The target is a LysR substrate binding domain-containing protein from Marinomonas, possibly a single domain of it. Its binding site combines helices with neighbouring loops.

The target sequence is: MNELWLGACVDEANYVFLLPNRPVLPDPVDIGFLKKPDVSILIDLNGNHWRKIFTIMAKLAAPSYDSWKVFRDKELLTKVGIAFSLDQLRDYRGVVFIVGNTFREGLPVVSSAQEIGEVHTSFVYLPYVWCPYLDYRQFPNILIEALREYILEKKC

The starting minibinder, 90 residues long, is: MSEEERERRRRRRRELLRRAREVIRRLRRFIREVRGNPLALAAAERLLRTARILYRQGNPEQSGELEEVENDFKYIQILHRRARRRARRQ

Folding the sequences together gives this model.
């Protein structure tokens, strides 16, 4: 058991988020929780910082933007996987959010990527999406919505 | 719900209403003063609608939604300042 993976597995995830930091997990934690984590338990253990992370993930990944809150609470980690290292993405073929700057040396933004936003920006070259850290100061809703719409448009 | 819990909820509600009123005031001022930037105007009008709903509902559990409005407004202001600087260079 070398590396943590939370939520939907490689074969099932609609999206994967590559995050630079790990949440505190229940102790003991079992494989059932890792595959279908309870968002409420994680927020209780980790506080508002992780509530914001899950909220931004839900806004990006929900089938309907207006339903993001229900999606966050009930479905997010059954549809989305969270990885913590580039090596974990070897077999994943869907859209991956490369969050923050931590991983950009190992997987640089390519020159042909489409830049979305201003001041705070994302770069899209599917299946890769380089985006800000999941915090509203760096990732405002205007950018979240623009990025989401661009991804949905290009996937069709 | 205990009396202490009700008191804490009332305090949180008052703070949310105070913050919502302030951001509404600032958004209305911005909307009056913004010129030549229809994207900033449209975005500010959406935020104003949201802020008014939050104020009307007065639900202290919605402080996160109000924080998002406040942060989005800061971002709109930054984008508008940048657009104005570009226009002056013309």
């Amino acid at each position: 058991m070398n590396e943590l993976w939370l939520g939907a597995c490689v074969d099932e995830a609609n999206y994967v988020f590559l995050l630079p930091n790990r949440p505190v997990l229940p102790d003991p934690v079992d494989i059932g929780f890792l595959k279908k984590p309870d968002v409420s338990i994680l927020i209780d253990l980790n506080g508002n910082h992780w509530r914001k992370i899950f909220t931004i993930m839900a806004k990006l990944a929900a089938p309907s933007y207006d339903s993001w809150k229900v999606f966050r609470d009930k479905e997010l980690l059954t549809k989305v996987g969270i990885a913590f290292s580039l090596d974990q993405l070897r077999d994943y073929r869907g859209v991956v959010f490369i969050v923050g700057n931590t991983f950009r040396e190992g997987l640089p933004v390519v020159s042909s990527a489409q830049e979305i936003g201003e001041v705070h920006t994302s770069f899209v070259y599917l299946p890769y999406v380089w985006c800000p850290y999941l915090d509203y100061r760096q990732f405002p809703n205007i950018l979240i919505e623009a990025l989401r719409e661009y991804i949905l448009e290009k996937k069709c | 719900m205990s009396e202490e819990e009700r008191e804490r909820r009332r305090r949180r509600r008052r703070e949310l209403l105070r913050r919502a009123r302030e951001v509404i005031r600032r958004l209305r001022r911005f909307i009056r003063e913004v010129r030549g930037n229809p994207l900033a105007l449209a975005a500010a009008e959406r935020l104003l609608r949201t802020a008014r709903i939050l104020y009307r509902q007065g639900n202290p559990e919605q402080s996160g939604e109000l924080e998002e409005v406040e942060n989005d407004f800061k971002y709109i202001q930054i984008l508008h300042r940048r657009a104005r600087r570009r226009a002056r260079r013309q």

The site includes the target's loop residues Glu118, Val119, His120, Tyr136, Arg137 and Pro140, and its helical residues Asn141, Ile142 and Glu145. The binder meets it with helix 3 and part of helix 2. All structures and binding outcomes here are predictions, untested by experiment. Each round alters the parent sequence, meaning the best design so far.

The binder's Asp72, on helix 3, rests against target Asn141 and hydrogen-bonds to its backbone and side chain. Which way does D72N shift affinity? Sharply downward, the prediction says. The variant has no reliable bound pose, so contacts cannot explain why so modest a substitution costs so much here.

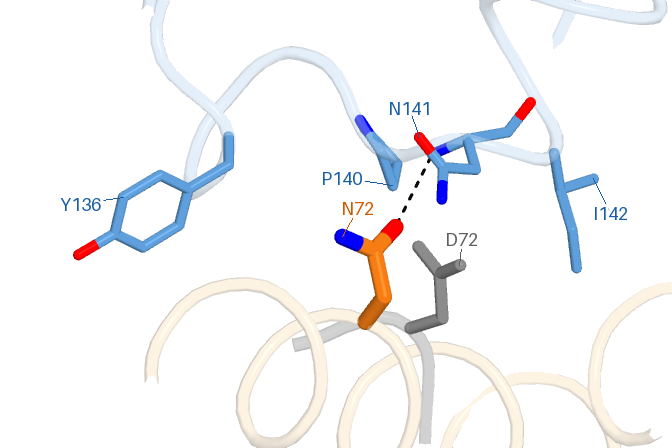
D72N is shown with the old side chain gray, the new one orange, and target Tyr136, Pro140, Asn141 and Ile142 blue. Dashes in these pictures mark polar contacts in a single prediction; some don't hold up in repeat predictions, and the text doesn't count them.

On helix 3, Glu68 pairs with target Lys59 and hydrogen-bonds to Tyr136 and Asn141, while the binder's Arg82 pairs with target Glu118 and touches Val119. How would you characterise the impact of E68W with R82K? The modelled bound state is greatly destabilised, and no convincing pose emerges. Trading a charged hydrogen-bond acceptor for a bulky ring may contribute, but neither substitution is isolated.

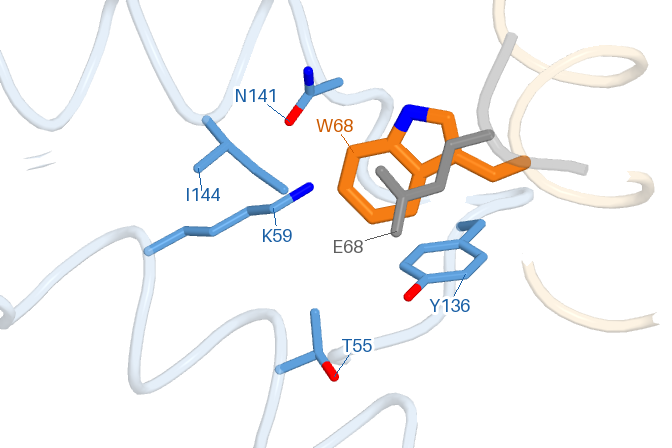
E68W is shown with target Thr55, Lys59, Tyr136 and Asn141.

Ala43 on helix 2 only grazes target Ile142, as Asn71 on helix 3 does target Tyr136. Do A43H and N71Y impair binding? No, predicted binding improves greatly, and both enter the parent sequence. His43 now lies against Ile142, and Tyr71 against the target's Tyr136 and Arg137. The rings probably fill space that the smaller side chains left open.

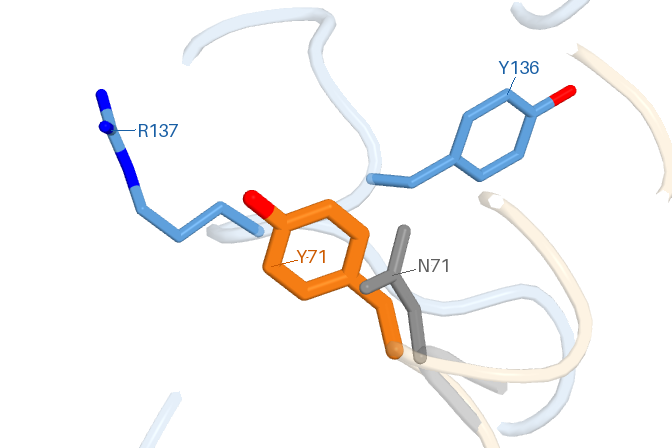
N71Y appears beside target Tyr136 and Arg137.

Further along helix 3, Leu79 leans on target Glu118, the salt-bridge partner of binder Arg82. Is binding lost with L79I and R82E? Yes, it is expected to decline. Ile79 only brushes the target, Glu82 finds no lasting partner, and binder Tyr75 loses contact with target His120. An acid facing Glu118 is plausibly repelled, though isoleucine's different branching may also matter.

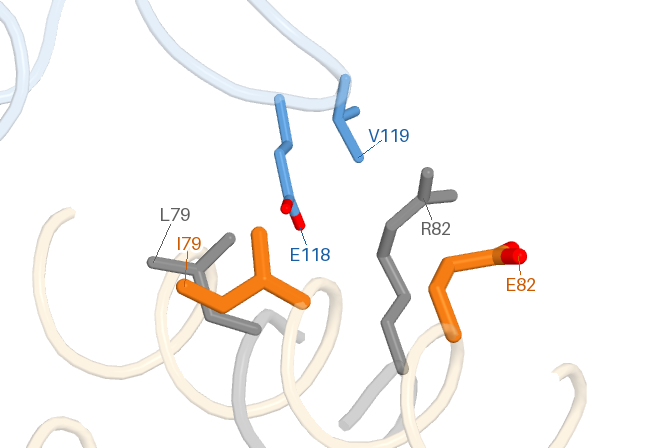
L79I and R82E are shown with target Glu118 and Val119.

Ile31 on helix 1 makes no persistent target contact, whereas binder Tyr71 lies against target Tyr136 and Arg137. Where do I31V and Y71N move affinity? Downward in the prediction. Asn71 still reaches both partners, but binder Ile76 loses target Ile142. The amide probably offers less surface than the ring, although an effect of valine within the binder cannot be excluded.

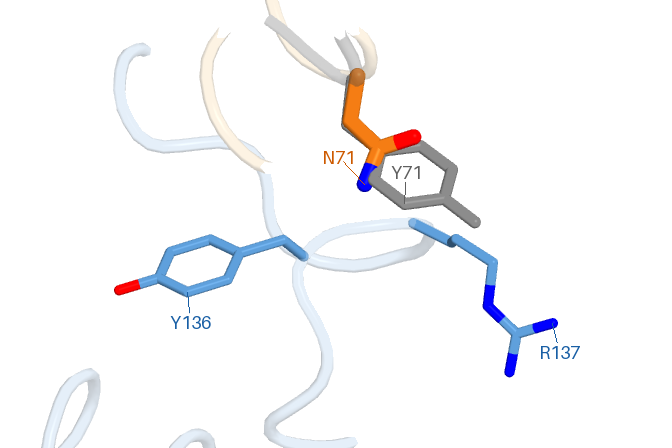
Y71N appears with target Tyr136 and Arg137.

On helix 2, Ala42 has no steady partner, and Arg46 scarcely reaches target Glu145 in the parent sequence. What do A42R and R46K do to the bound state? It is predicted to be stabilised, and both substitutions are carried forward. Lys46 forms a salt bridge with Glu145, while Arg42 makes no lasting contact in this model. Better-placed positive charge near that acid is a likely reason.

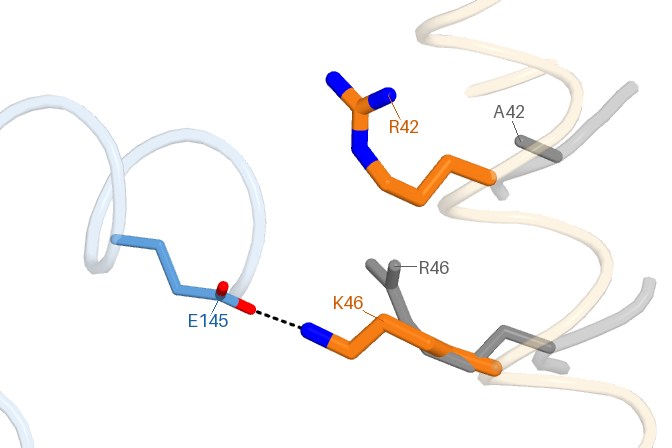
R46K and A42R are shown with target Glu145.

The binder's Tyr75, on helix 3, hydrogen-bonds to the backbone of target Glu118 and nestles among His120, Pro140 and Ile142. Does Y75D impair binding? Yes, modelled binding is severely impaired. Asp75 keeps only the Pro140 contact, and binder Ile76 parts from Ile142. A short, charged side chain seems unable to fill this partly nonpolar patch or reach the backbone beyond it.

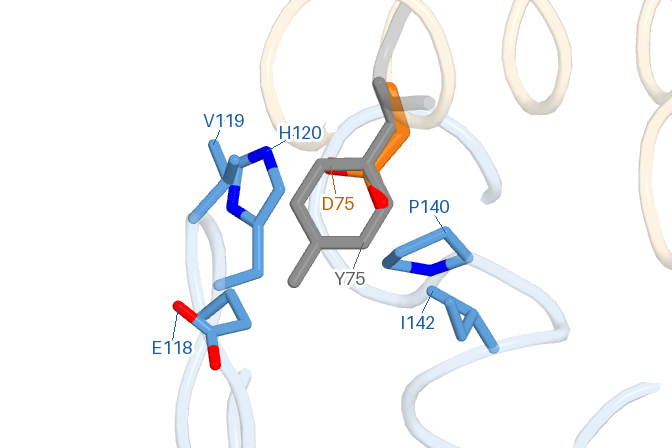
Y75D is shown among target Glu118, Val119, His120, Pro140 and Ile142.

Binder Lys46 pairs with target Glu145, and binder Asp72 hydrogen-bonds to target Asn141. Is binding lost with K46R and D72T? Yes, it is predicted to decline steeply. Arg46 preserves the salt bridge, but Thr72 gives up Asn141 and touches target Ile142 instead. Suspicion falls on the missing hydrogen bonds and on threonine's branching, which suits helices poorly, though the substitutions are not separated.

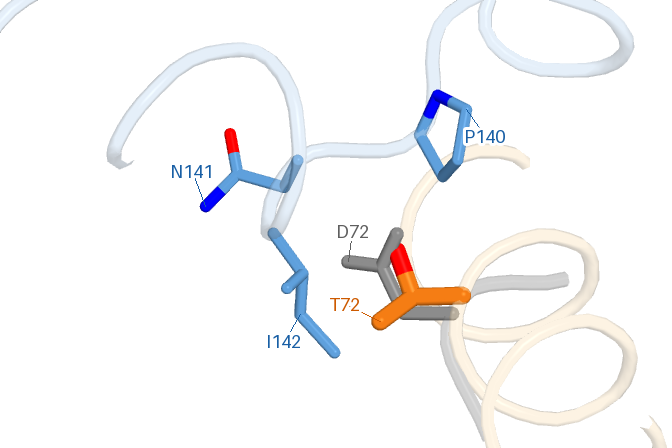
D72T appears beside target Pro140, Asn141 and Ile142.

In the current parent sequence, Tyr71 rests on target Arg137. Which way does Y71N alone shift affinity? Computed affinity drops. Asn71 merely skims target Tyr136 and Arg137. This round isolates position 71, and it suggests that the broad aromatic ring covers this loop better than a small amide can.

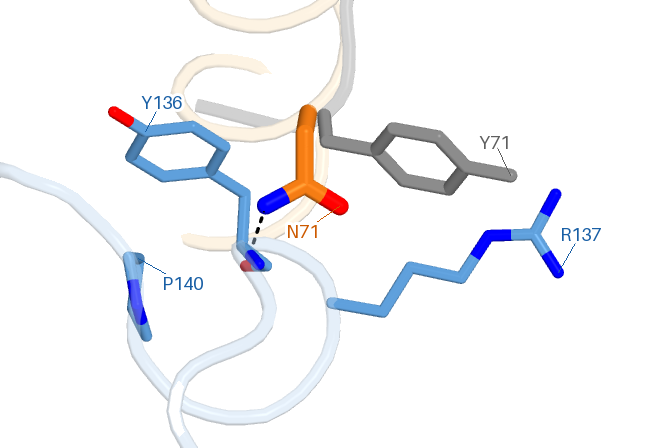
Y71N is shown with target Tyr136, Arg137 and Pro140.

The binder's His43 and Tyr75 both touch target Ile142, with the tyrosine also engaging Glu118, His120 and Pro140. How do H43M and Y75M affect the bound state? It is strongly destabilised in the prediction, with no dependable pose. Methionine is hydrophobic but has neither a flat ring nor a hydroxyl, so nonpolar character alone appears insufficient at one or both positions.

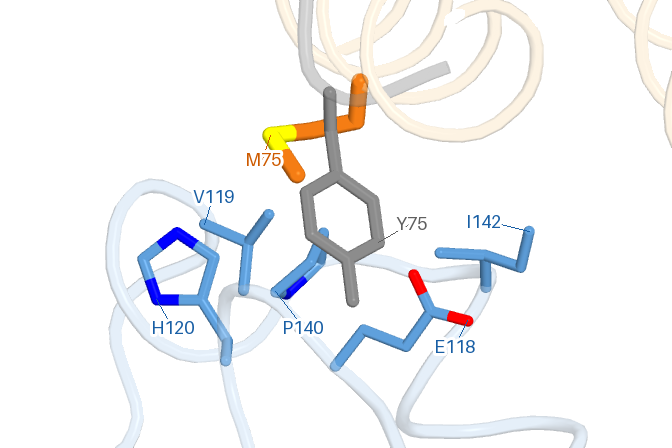
Y75M appears among target Glu118, Val119, His120, Pro140 and Ile142.

Binder Glu68 pairs with target Lys59 and touches Tyr136, while binder Tyr71 meets target Arg137. Do E68W and Y71Q impair binding? Yes, predicted binding weakens. Trp68 lies against the target's Thr55, Ile56, Tyr136 and Asn141, and Gln71 against Tyr136 and Arg137. Wider contact apparently fails to repay the combined loss of the salt bridge and the tyrosine ring.

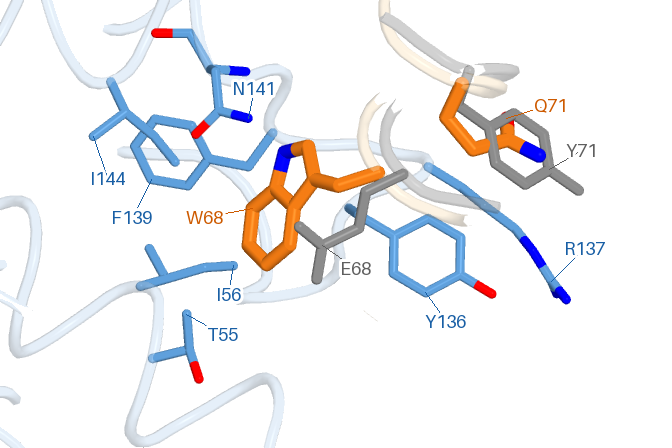
E68W and Y71Q are shown with target Thr55, Ile56, Tyr136, Arg137 and Asn141.

Binder Tyr71 covers target Arg137, and binder Tyr75 spans the patch between target Glu118 and Ile142. Is binding lost with Y71N and Y75N? Yes, a large decline is expected, and no trustworthy pose is found. The predicted loss exceeds that of Y71N alone, suggesting that the ring at 75 makes its own contribution.

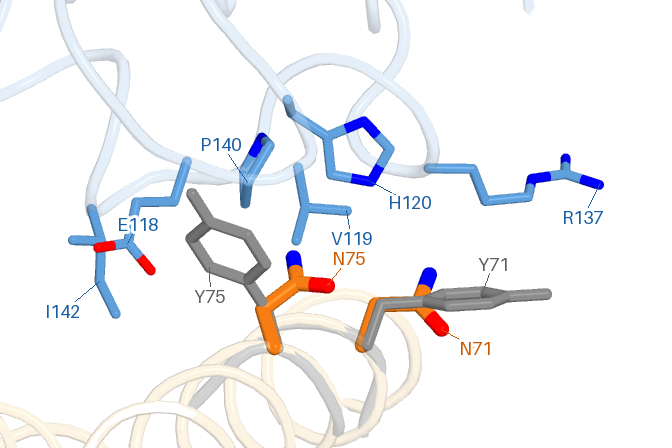
Y75N and Y71N are laid onto the earlier design's pose, beside target Glu118, His120, Arg137, Pro140 and Ile142.

Consider again binder Glu68, paired with target Lys59, and binder Tyr71, against target Arg137. In which direction do E68Y and Y71D move affinity? Far downward, by prediction. Without a credible pose we can only infer the cause: both a salt-bridging acid and the ring at 71 are gone, and a tyrosine one helical turn away seems no replacement.

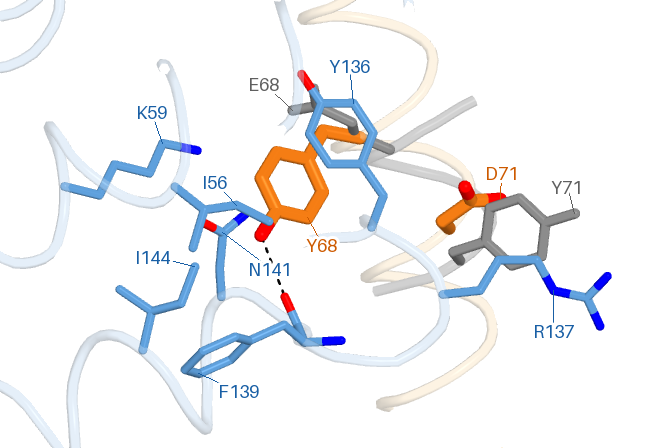
E68Y and Y71D appear with target Ile56, Lys59, Tyr136, Arg137 and Asn141.

Binder Asp72 holds target Asn141 through hydrogen bonds. How would you characterise the impact of D72H? The modelled bound state is about as stable as before, and the parent sequence stays. His72 keeps those bonds and adds contact with target Tyr136 and Pro140, while binder Ile76 loses target Ile142. Negative charge thus appears dispensable here when Asn141 remains engaged.

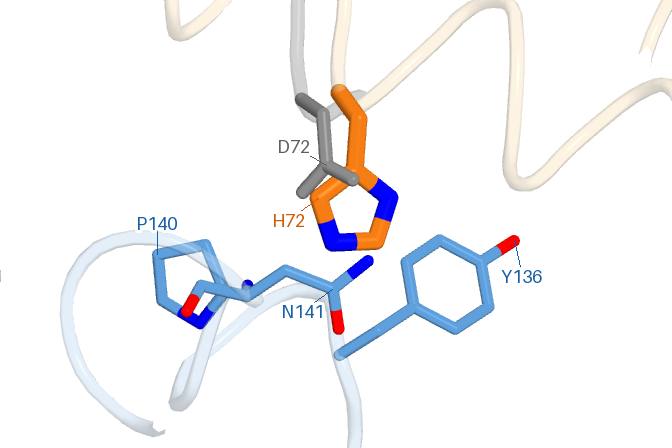
D72H is shown beside target Tyr136, Pro140 and Asn141.

Toward the end of helix 3, Leu79 leans on target Glu118 and binder Arg86 forms a salt bridge with it. Do L79H and R86N impair binding? Yes, heavily in the prediction, which yields no reliable pose. Asparagine lacks arginine's reach and charge, and histidine is more polar than leucine, so either could loosen the hold on Glu118.

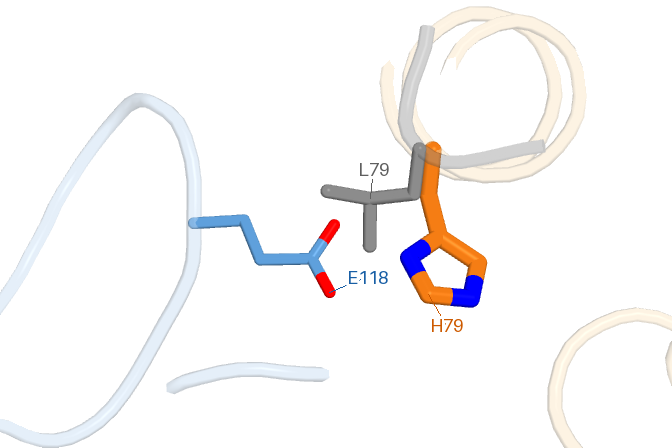
L79H appears beside target Glu118.

Binder Lys46 pairs with target Glu145, while Glu67 on helix 3 hardly reaches target Arg137. Is binding lost with K46Q and E67D? Yes, computed binding declines. Gln46 only brushes Glu145, although Asp67 meets target Tyr136 and binder Tyr71 gains hydrogen bonds to target His120 and the Arg137 backbone. The lost salt bridge probably outweighs these gains.

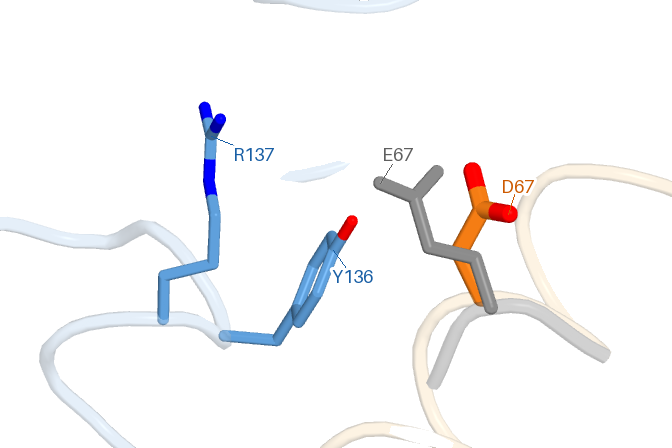
E67D is shown with target Tyr136 and Arg137.

Binder Asp72 still hydrogen-bonds to the backbone and side chain of target Asn141. Which way does D72N shift affinity in the present parent sequence? Upward; predicted affinity rises, and the substitution is kept. Asn72 retains the backbone bond and rests on target Pro140 and Asn141. The binder's His43, Tyr75 and Leu79 gain contact with target Glu145, Val119 and Ile142 respectively, while Ile76 loses Ile142. The same substitution fares badly in the first round, so the intervening changes at 42, 43, 46 and 71 presumably give the interface enough support to accommodate it.

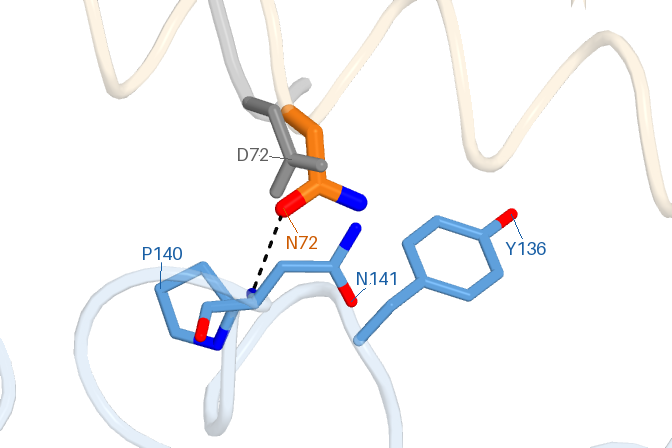
D72N appears beside target Tyr136, Pro140 and Asn141.

The best design overall carries A42R, A43H, R46K, N71Y and D72N. Its interface is modelled with confidence, and it is predicted to bind far better than the start.

Its sequence is: MSEEERERRRRRRRELLRRAREVIRRLRRFIREVRGNPLALRHAEKLLRTARILYRQGNPEQSGELEEVEYNFKYIQILHRRARRRARRQ

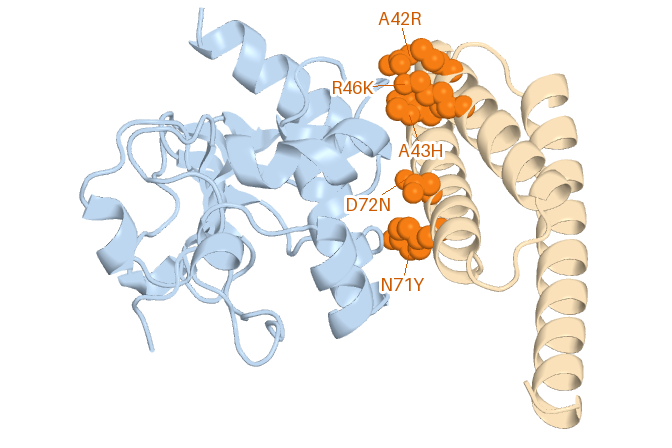
The whole final complex is shown with the target pale blue, the binder pale orange, and side chains that differ from the start as orange spheres.

So what does this target want from a binder? The predictions favor aromatic rings on helix 3: Tyr75 among target His120, Pro140 and Ile142, bonded to the Glu118 backbone, and Tyr71 over target Tyr136 and Arg137. Between them, position 72 does best with a side chain that hydrogen-bonds to target Asn141, with asparagine preferred only once the other substitutions are present.

Around this core, they favor the binder's Leu79, Arg82 and Arg86 at target Glu118, and its His43 against target Ile142. They also favor positive charge facing target Glu145, which both Arg42 and Lys46 pair with in the final model, and an acid at binder position 68, which there pairs with target Arg51. These outer preferences rest on paired substitutions and are less certain. The predictions argue against shrinking either tyrosine, abandoning Asn141, trading Glu68 for a bulky ring, or removing the positive charges that face the target's glutamates.